# Mutating a minibinder against a Deinococcus protein-tyrosine-phosphatase

The target is a protein-tyrosine-phosphatase from Deinococcus, or possibly one domain of it. The site combines an exposed helix face, the loop leading into that helix and a loop near the N-terminus.

Target sequence: MNSIQNPLRIAWIEDGPPRCPGRLGLTIAPGKKGQGHELRHDRDLTTDLGYLKEQGVTLLVNLMQQDEMQRWHMDDYHAEAARLGLNVRHHPIPDVKTPTDDAAFHALVQDLRDRLRHGETIVIHCLGGLGRSGMLAACLLVQSGLNAHDAIALVRHCRGPRAVEADQPRYVETYARTHTC

Starting minibinder, 63 residues: QKRTFREEAVYRYAKLRKKYPGVSNRVIYALAFYFTRKKFGDGYEDYNKEEIYDFLDNYRRRQ

Predicted structure:
Amino acid sequence: MNSIQNPLRIAWIEDGPPRCPGRLGLTIAPGKKGQGHELRHDRDLTTDLGYLKEQGVTLLVNLMQQDEMQRWHMDDYHAEAARLGLNVRHHPIPDVKTPTDDAAFHALVQDLRDRLRHGETIVIHCLGGLGRSGMLAACLLVQSGLNAHDAIALVRHCRGPRAVEADQPRYVETYARTHTC
Amino acid sequence: QKRTFREEAVYRYAKLRKKYPGVSNRVIYALAFYFTRKKFGDGYEDYNKEEIYDFLDNYRRRQ
Repeated sequence: MNSIQNPLRIAWIEDGPPRCPGRLGLTIAPGKKGQGHELRHDRDLTTDLGYLKEQGVTLLVNLMQQDEMQRWHMDDYHAEAARLGLNVRHHPIPDVKTPTDDAAFHALVQDLRDRLRHGETIVIHCLGGLGRSGMLAACLLVQSGLNAHDAIALVRHCRGPRAVEADQPRYVETYARTHTC
Repeated sequence: QKRTFREEAVYRYAKLRKKYPGVSNRVIYALAFYFTRKKFGDGYEDYNKEEIYDFLDNYRRRQ
């Protein structure tokens, strides 16, 4: 699949009325060079980042590790985002795992919630836009007041049943307990 | 007696608002829509998300 014929699909979780401007969405890595069965064409990084800008994304949250980005040929990611005027927050989380620095991750959740309240359009990605990205989105929903079960269910409804994988549901549950007395 | 999609969405909204009094309306609308769609399942005509959110918001304002 190429980026021109198949624009990035954004799974919007927080959008719509009341007429609040902030939006929260999930997507796959911009410029992802897939190794699925018969995928011979890579996504184009510049095209994907440009599309996100066109959709009004004011902050793109990248959860990929640096060495992971190198393995997937994304060395130009930050330079291209800067060239296109797209703000990026890079917060690495190991693939299929949970955050390695809880304090930093909790601060990220709080910052993203504050930005959403101020009307920003935020898109989160990891490699597949499912596990790490879904976990962060679920924690954002928990921070807004949902219990972990309903937060995870909503993320999976919007993105797909594979969202929030491995030990990530337990991380969301723990996050919920530490943010309710 | 069977509720329409919109009637079920209102029912779900009311339950969710009681469950989550401090959660923003747009998150409650998203959950109400999701649970309503889940109930109406296979073979049911999909409703426009934005139309349902507007409907729920109008319902909320009239309370």

Every structure and binding outcome here is computed, and nothing is measured in the laboratory.

At the start, binder Lys19 and Tyr20 meet target Asp150, while Val27, Ala30 and Leu31 on the binder's second helix cover the patch around target Leu146 and Leu154. Each trial mutates the best design so far, called the incumbent, and is compared with it.

## Trial 1: p.Ala30Val/p.Glu50Asp

With p.Ala30Val/p.Glu50Asp, computed binding stays about level. Binder Ala30 touches only target Leu154, whereas the larger valine also reaches Glu14 and His157. Binder position 50, in the third helix, has no steady partner either way. The pose shifts and binder Val27 leaves target Leu141 and Leu146, so gains and losses may cancel. The starting design remains the incumbent.

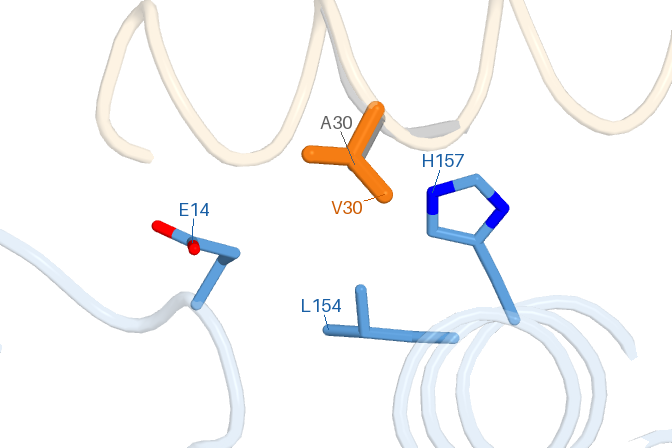
The p.Ala30Val mutation beside target Glu14, Leu154 and His157, with the old binder laid onto the new pose (old side chain gray, new one orange, target residues blue). The close-ups each come from a single predicted structure, whose polar contacts are dashed; the description keeps to bonds found in a majority of the models.

## Trial 2: p.Tyr20Lys

The p.Tyr20Lys variant is predicted to bind far worse and is dropped. From the loop after the binder's first helix, Tyr20 rests against target Gly145, Leu146 and Asp150 and hydrogen-bonds to Asp150 and Asn147, including the latter's backbone. The lysine variant cannot be placed reliably. A flexible, charged chain probably cannot replace a ring that supplies both packing surface and a well-positioned hydroxyl.

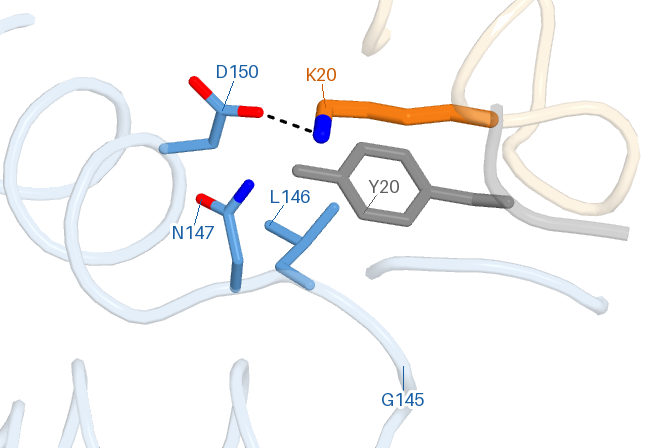
The p.Tyr20Lys mutation with target Gly145, Leu146, Asn147 and Asp150.

## Trial 3: p.Leu31Phe/p.Arg37Val

Together, p.Leu31Phe/p.Arg37Val are predicted to destabilize the complex severely, so the incumbent stands. Binder Leu31 nestles among target Leu146, Asp150 and Leu154, while binder Arg37 only grazes target His157. No dependable pose emerges. Crowding by the rigid phenyl ring is plausible, but this pair cannot separate the two mutations.

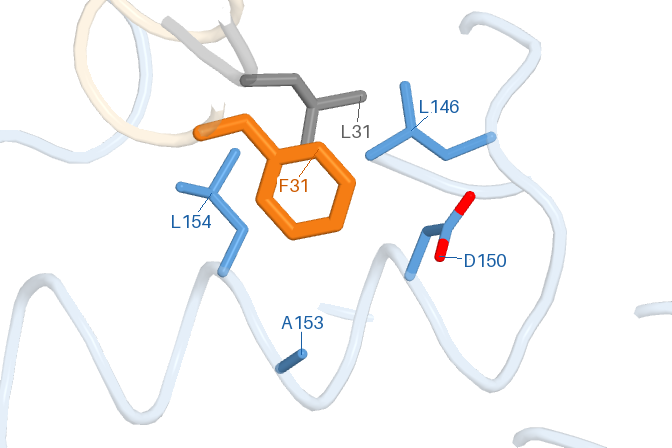
The p.Leu31Phe mutation with target Leu146, Asp150, Ala153 and Leu154.

## Trial 4: p.Leu31Phe/p.Asp57Ser

With p.Leu31Phe/p.Asp57Ser, computed binding goes down sharply, and neither mutation is kept. Asp57, in the binder's third helix, hardly reaches target Pro18, and the variant's placement is again uncertain. Since phenylalanine fares alike with two different peripheral mutations, it is the likelier cause.

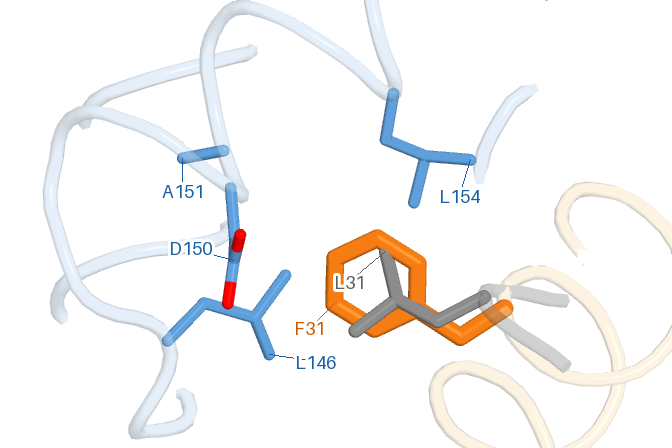
The p.Leu31Phe mutation with target Leu146, Asp150, Ala151 and Leu154.

## Trial 5: p.Val27Ser/p.Tyr34Arg

The pair p.Val27Ser/p.Tyr34Arg is expected to hurt and is set aside. Binder Val27 lies against target Glu14, Leu141 and Leu146, and binder Tyr34 against target Ala153 and His157. Serine offers less nonpolar surface, and arginine trades a flat ring for a mobile charge. Either could matter, and there is no trustworthy pose to consult.

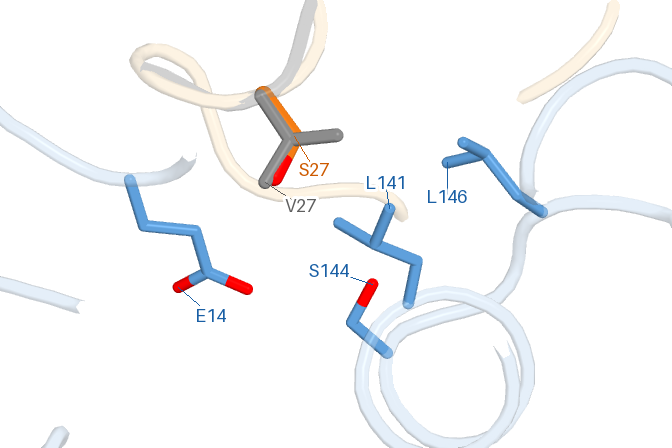
The p.Val27Ser mutation, with the variant laid onto the earlier pose, beside target Glu14, Leu141, Ser144 and Leu146.

## Trial 6: p.Phe5Tyr

With p.Phe5Tyr, computed binding goes up, and this variant becomes the incumbent. Position 5, in the binder's first helix, has no steady target contact with or without the hydroxyl. Elsewhere, binder Arg26 gains contact with target Cys20, and binder Asp57 with target Pro17. The effect seems indirect, perhaps through how the binder's helices settle, but the contacts do not establish a mechanism.

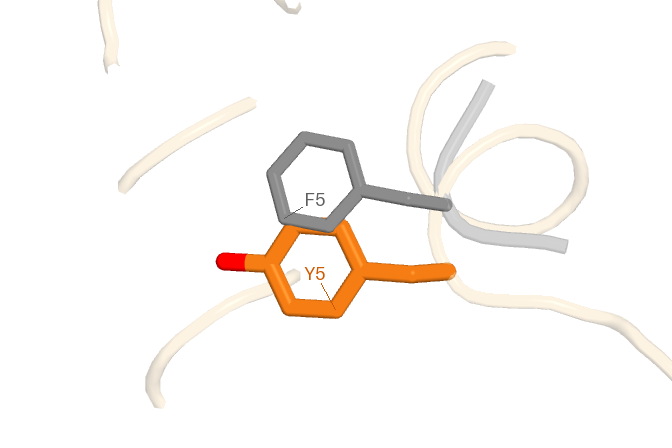
The p.Phe5Tyr mutation, with no target residue near enough to draw.

## Trial 7: p.Val23Asp/p.Asp57Pro

The p.Val23Asp/p.Asp57Pro variant is predicted to bind much worse and is discarded. In the binder's loop, Val23 leans on target Gly145 and Leu146, whereas aspartate meets target Pro18 in a shifted pose. Binder position 57 loses target Pro17, and binder Arg26 loses its hydrogen bond to the target Gly22 backbone. Proline may disturb the third helix, or a negative charge may suit the nonpolar patch poorly.

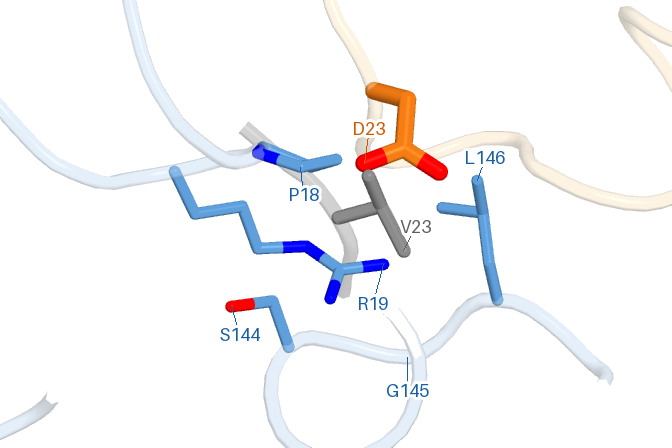
The p.Val23Asp mutation with target Pro18, Arg19, Ser144, Gly145 and Leu146.

## Trial 8: p.Lys19Arg

On its own, p.Lys19Arg is predicted to destabilize the complex, so lysine stays. Lys19, in the binder's first helix, forms a salt bridge with target Asp150, while arginine here only brushes Asn147 and Asp150. Both side chains are positive, which suggests that lysine's compact amino group fits this spot better than the broad guanidinium.

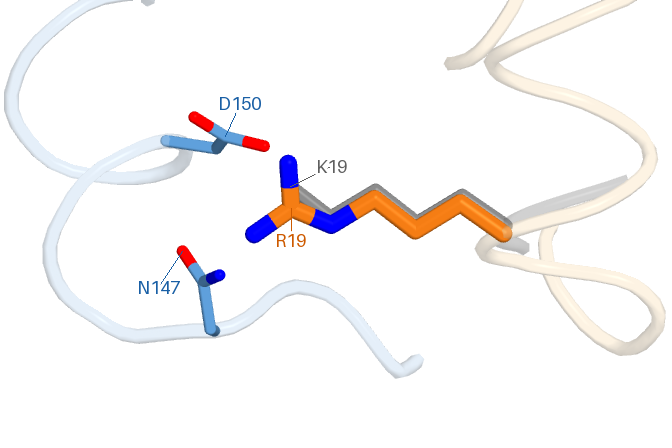
The p.Lys19Arg mutation with target Asn147 and Asp150.

## Trial 9: p.Tyr20Trp

The mutation p.Tyr20Trp is expected to hurt badly and is not retained. Binder Tyr20 both packs against the target loop and hydrogen-bonds to target Asn147 and Asp150, but the tryptophan variant finds no convincing pose. An aromatic ring alone is apparently not enough, perhaps because indole is bulkier and lacks the hydroxyl.

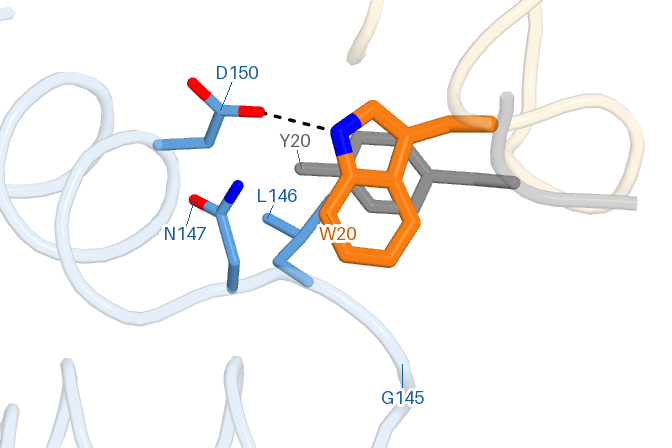
The p.Tyr20Trp mutation with target Gly145, Leu146, Asn147 and Asp150.

## Trial 10: p.Leu31Tyr

After p.Leu31Tyr, computed binding goes down steeply, leaving the incumbent in place. Its Leu31 sits against target Leu146 and Leu154, and the tyrosine variant has no reliable placement. This single mutation shows that binder position 31 is sensitive in itself. As with phenylalanine, a large ring probably fits poorly against the two target leucines.

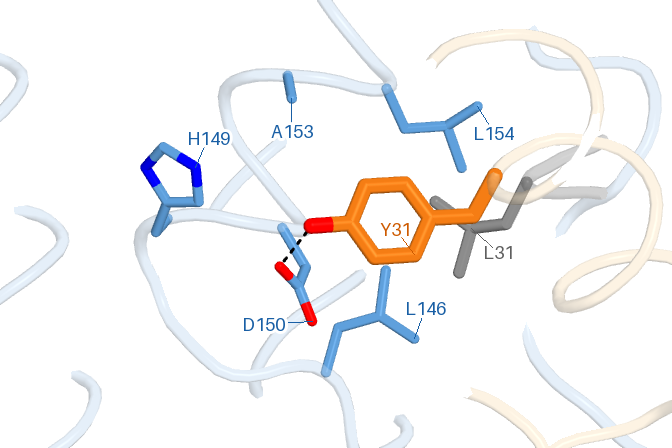
The p.Leu31Tyr mutation with target Leu146, His149, Asp150, Ala153 and Leu154.

## Trial 11: p.Lys19Arg/p.Phe35Leu

The design carrying p.Lys19Arg/p.Phe35Leu is predicted to bind worse and is passed over. This time binder Arg19 keeps the salt bridge to target Asp150. In the binder's second helix, Phe35 only skims that aspartate, and leucine has no steady contact. These small differences do not explain the result well, although arginine now accompanies a predicted loss both with and without the bridge.

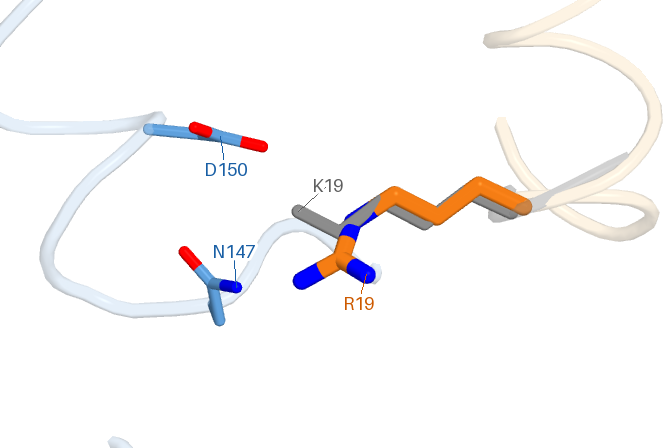
The p.Lys19Arg mutation beside target Asn147 and Asp150.

## Trial 12: p.Leu31Gln

The mutation p.Leu31Gln is predicted to destabilize the complex greatly, and leucine is kept. The binder can no longer be positioned with confidence. Glutamine is close to leucine in size but would bring a polar amide to target Leu146 and Leu154. Binder position 31 therefore seems to need nonpolar character as well as a suitable shape.

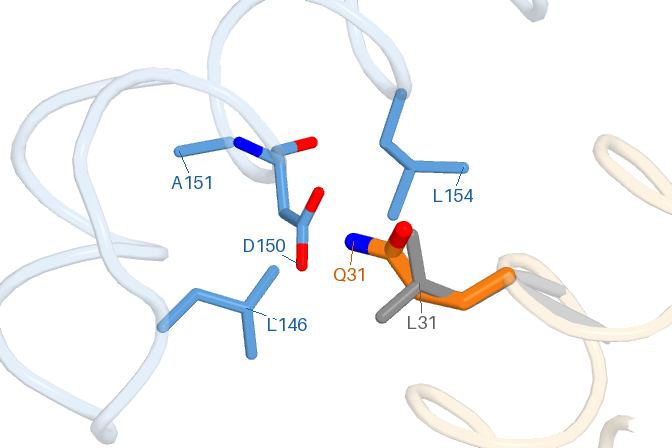
The p.Leu31Gln mutation, with the variant laid onto the earlier pose, beside target Leu146, Asp150, Ala151 and Leu154.

## Trial 13: p.Arg26Val/p.Tyr34Phe

With p.Arg26Val/p.Tyr34Phe, the design is predicted to bind far worse, and the incumbent holds. Binder Arg26 stretches along target Glu14, Asp15, Gly16 and Cys20 and hydrogen-bonds to the Gly22 backbone. Valine lacks the reach and charge that probably suit this acidic loop. Binder Tyr34, against target Ala153 and His157, also loses its hydroxyl, and with no credible pose the cause stays unresolved.

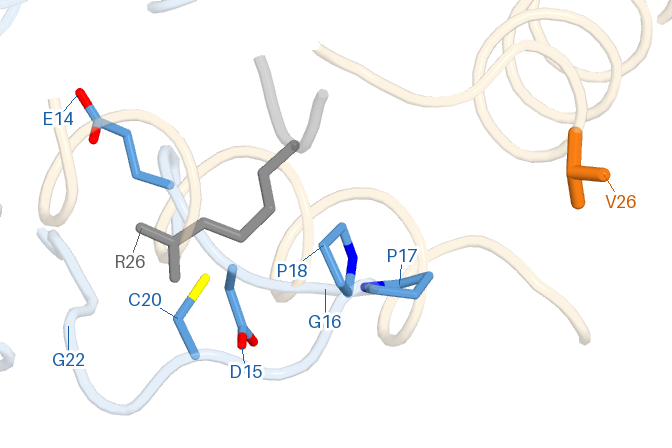
The p.Arg26Val mutation, with the variant laid onto the earlier pose, beside target residues including Glu14, Asp15, Gly16, Cys20 and Gly22.

## Trial 14: p.Leu31Met/p.Phe33Leu

The combination p.Leu31Met/p.Phe33Leu is expected to hurt greatly and is dropped. Binder Met31 still touches target Leu146 and Leu154 and adds Asp150, while binder position 33 loses only a faint contact with target His157. The contacts do not account for so large a change. Methionine's flexibility or the missing ring could each contribute.

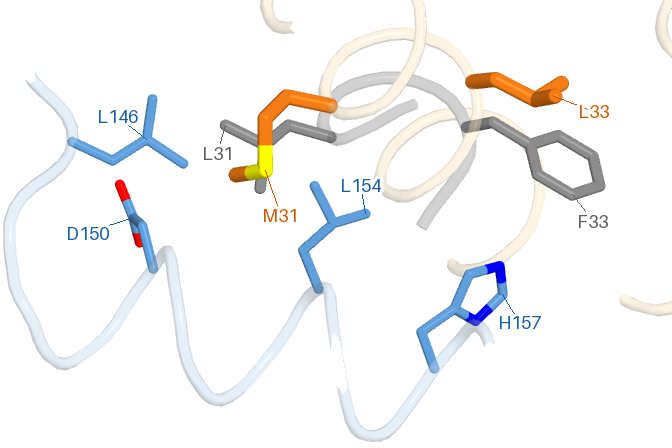
The p.Leu31Met/p.Phe33Leu mutations with target Leu146, Asp150, Leu154 and His157.

## Trial 15: p.Tyr20His/p.Phe35Trp

Under p.Tyr20His/p.Phe35Trp, computed binding goes down, so neither is carried forward. Binder His20 keeps a hydrogen bond to target Asp150 but lacks tyrosine's bonds to Asn147. Binder Trp35 does more than the phenylalanine, covering target His149 and Ala153 and hydrogen-bonding to Asp150. However, the pose shifts and binder Arg26 loses its bond to target Gly22. The losses may outweigh what tryptophan adds.

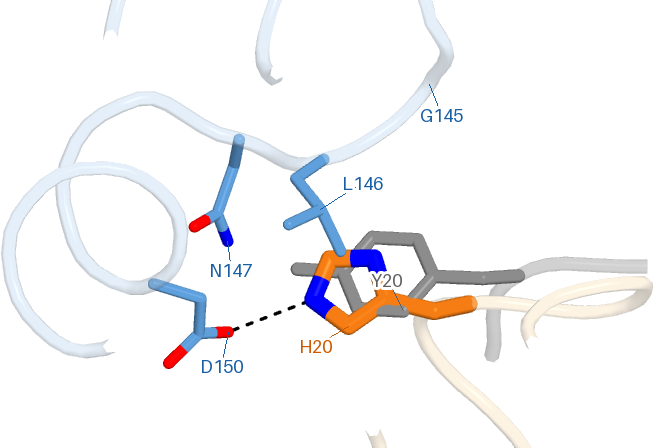
The p.Tyr20His mutation with target Gly145, Leu146, Asn147 and Asp150.

## Trial 16: p.Val23Gln/p.Lys38Glu

The pair p.Val23Gln/p.Lys38Glu is predicted to stabilize the complex and joins p.Phe5Tyr in the incumbent. Binder Gln23 only grazes target Leu146, giving up valine's packing there and on Gly145. Position 38, in the binder's second helix, reverses charge without a steady target contact before or after.

The pose shifts, bringing binder Val27 onto target Leu154 and binder Leu31 onto target Asp150 and Ala153, while binder Arg26 lets go of target Cys20 and Gly22. Closer seating on the target helix may explain the gain, though neither mutation can be credited alone.

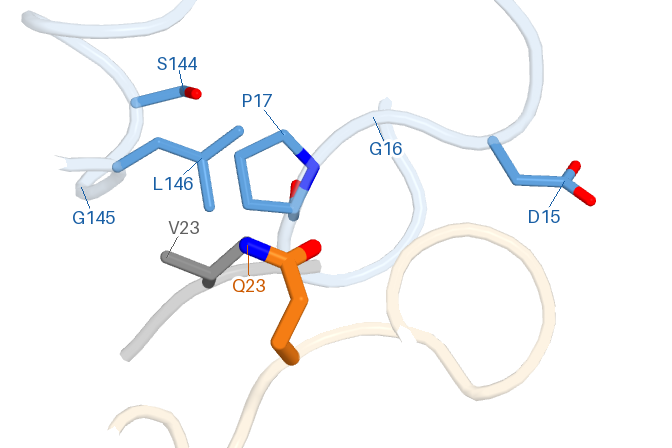
The p.Val23Gln mutation with target Asp15, Gly16, Pro17, Ser144, Gly145 and Leu146.

## Trial 17: p.Ser24Leu/p.Tyr34His

The p.Ser24Leu/p.Tyr34His variant is predicted to bind much worse and is set aside. In the binder's loop, Ser24 lightly touches target Asp15 and Gly16, whereas leucine has no steady partner. Binder Tyr34 spans target Ala153, Arg156 and His157, but the smaller histidine misses Arg156. Binder Lys49 also leaves target His157. Thinner coverage of the helix or an altered binder loop could be responsible.

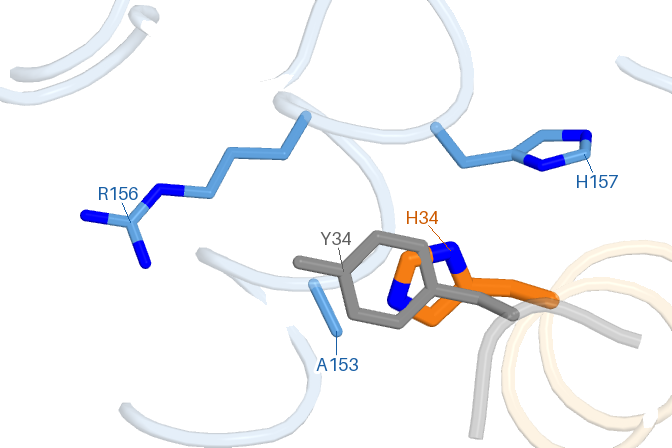
The p.Tyr34His mutation with target Ala153, Arg156 and His157.

## Trial 18: p.Ala30Ser/p.Phe35Asn

With p.Ala30Ser/p.Phe35Asn, computed binding goes down a long way, and the incumbent is unchanged. Binder Ala30 rests on target His157, whereas serine only skims Glu14, Asp15 and Leu154. Binder Asn35 hydrogen-bonds to target His157 in place of phenylalanine's packing on His149 and Ala153, and the pose shifts. The new hydrogen bond probably cannot make up for the lost nonpolar contact.

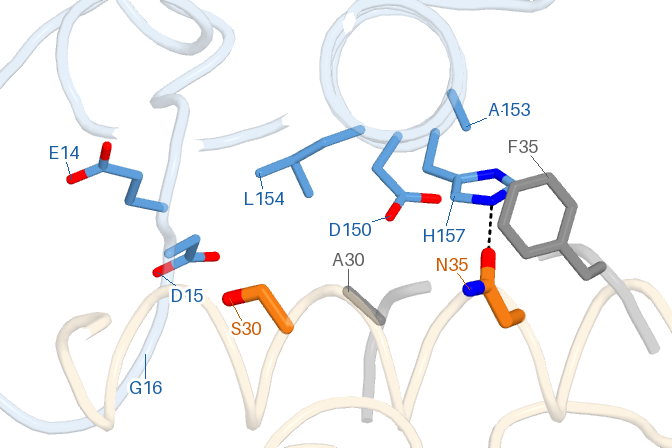
The p.Ala30Ser/p.Phe35Asn mutations with target residues including Glu14, Asp15, Ala153, Leu154 and His157.

## The resulting design: p.Phe5Tyr/p.Val23Gln/p.Lys38Glu

The best design overall carries p.Phe5Tyr/p.Val23Gln/p.Lys38Glu. It is predicted to bind far better than the start, and its interface is modelled with confidence.

Final sequence: QKRTYREEAVYRYAKLRKKYPGQSNRVIYALAFYFTREKFGDGYEDYNKEEIYDFLDNYRRRQ

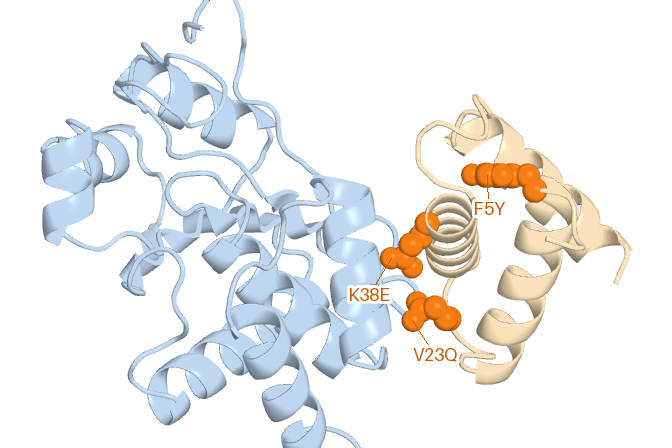
The whole final complex, with the target pale blue, the binder pale orange and the side chains that differ from the start as orange spheres.

## What this target wants from a binder

The predictions most clearly favor tyrosine at binder position 20, hydrogen-bonded to target Asn147 and Asp150, and leucine at position 31, against target Asp150, Ala153 and Leu154. Lysine or tryptophan at the first, and tyrosine or glutamine at the second, each sharply lower computed binding. At binder position 19, lysine is preferred over arginine as the partner for target Asp150.

Paired mutations give less certain support for the rest of the binder's second helix. They favor Arg26 beside target Asp15, small nonpolar Val27 and Ala30 over target Leu146, Leu154 and His157, and aromatic Phe33, Tyr34 and Phe35 along the target helix from His149 to His157.

The retained mutations all lie at the edge of the interface or away from it. The predictions thus favor preserving the central side chains and varying their surroundings, while avoiding polar replacements on the nonpolar face, rings at binder position 31 and, more tentatively, proline in the third helix.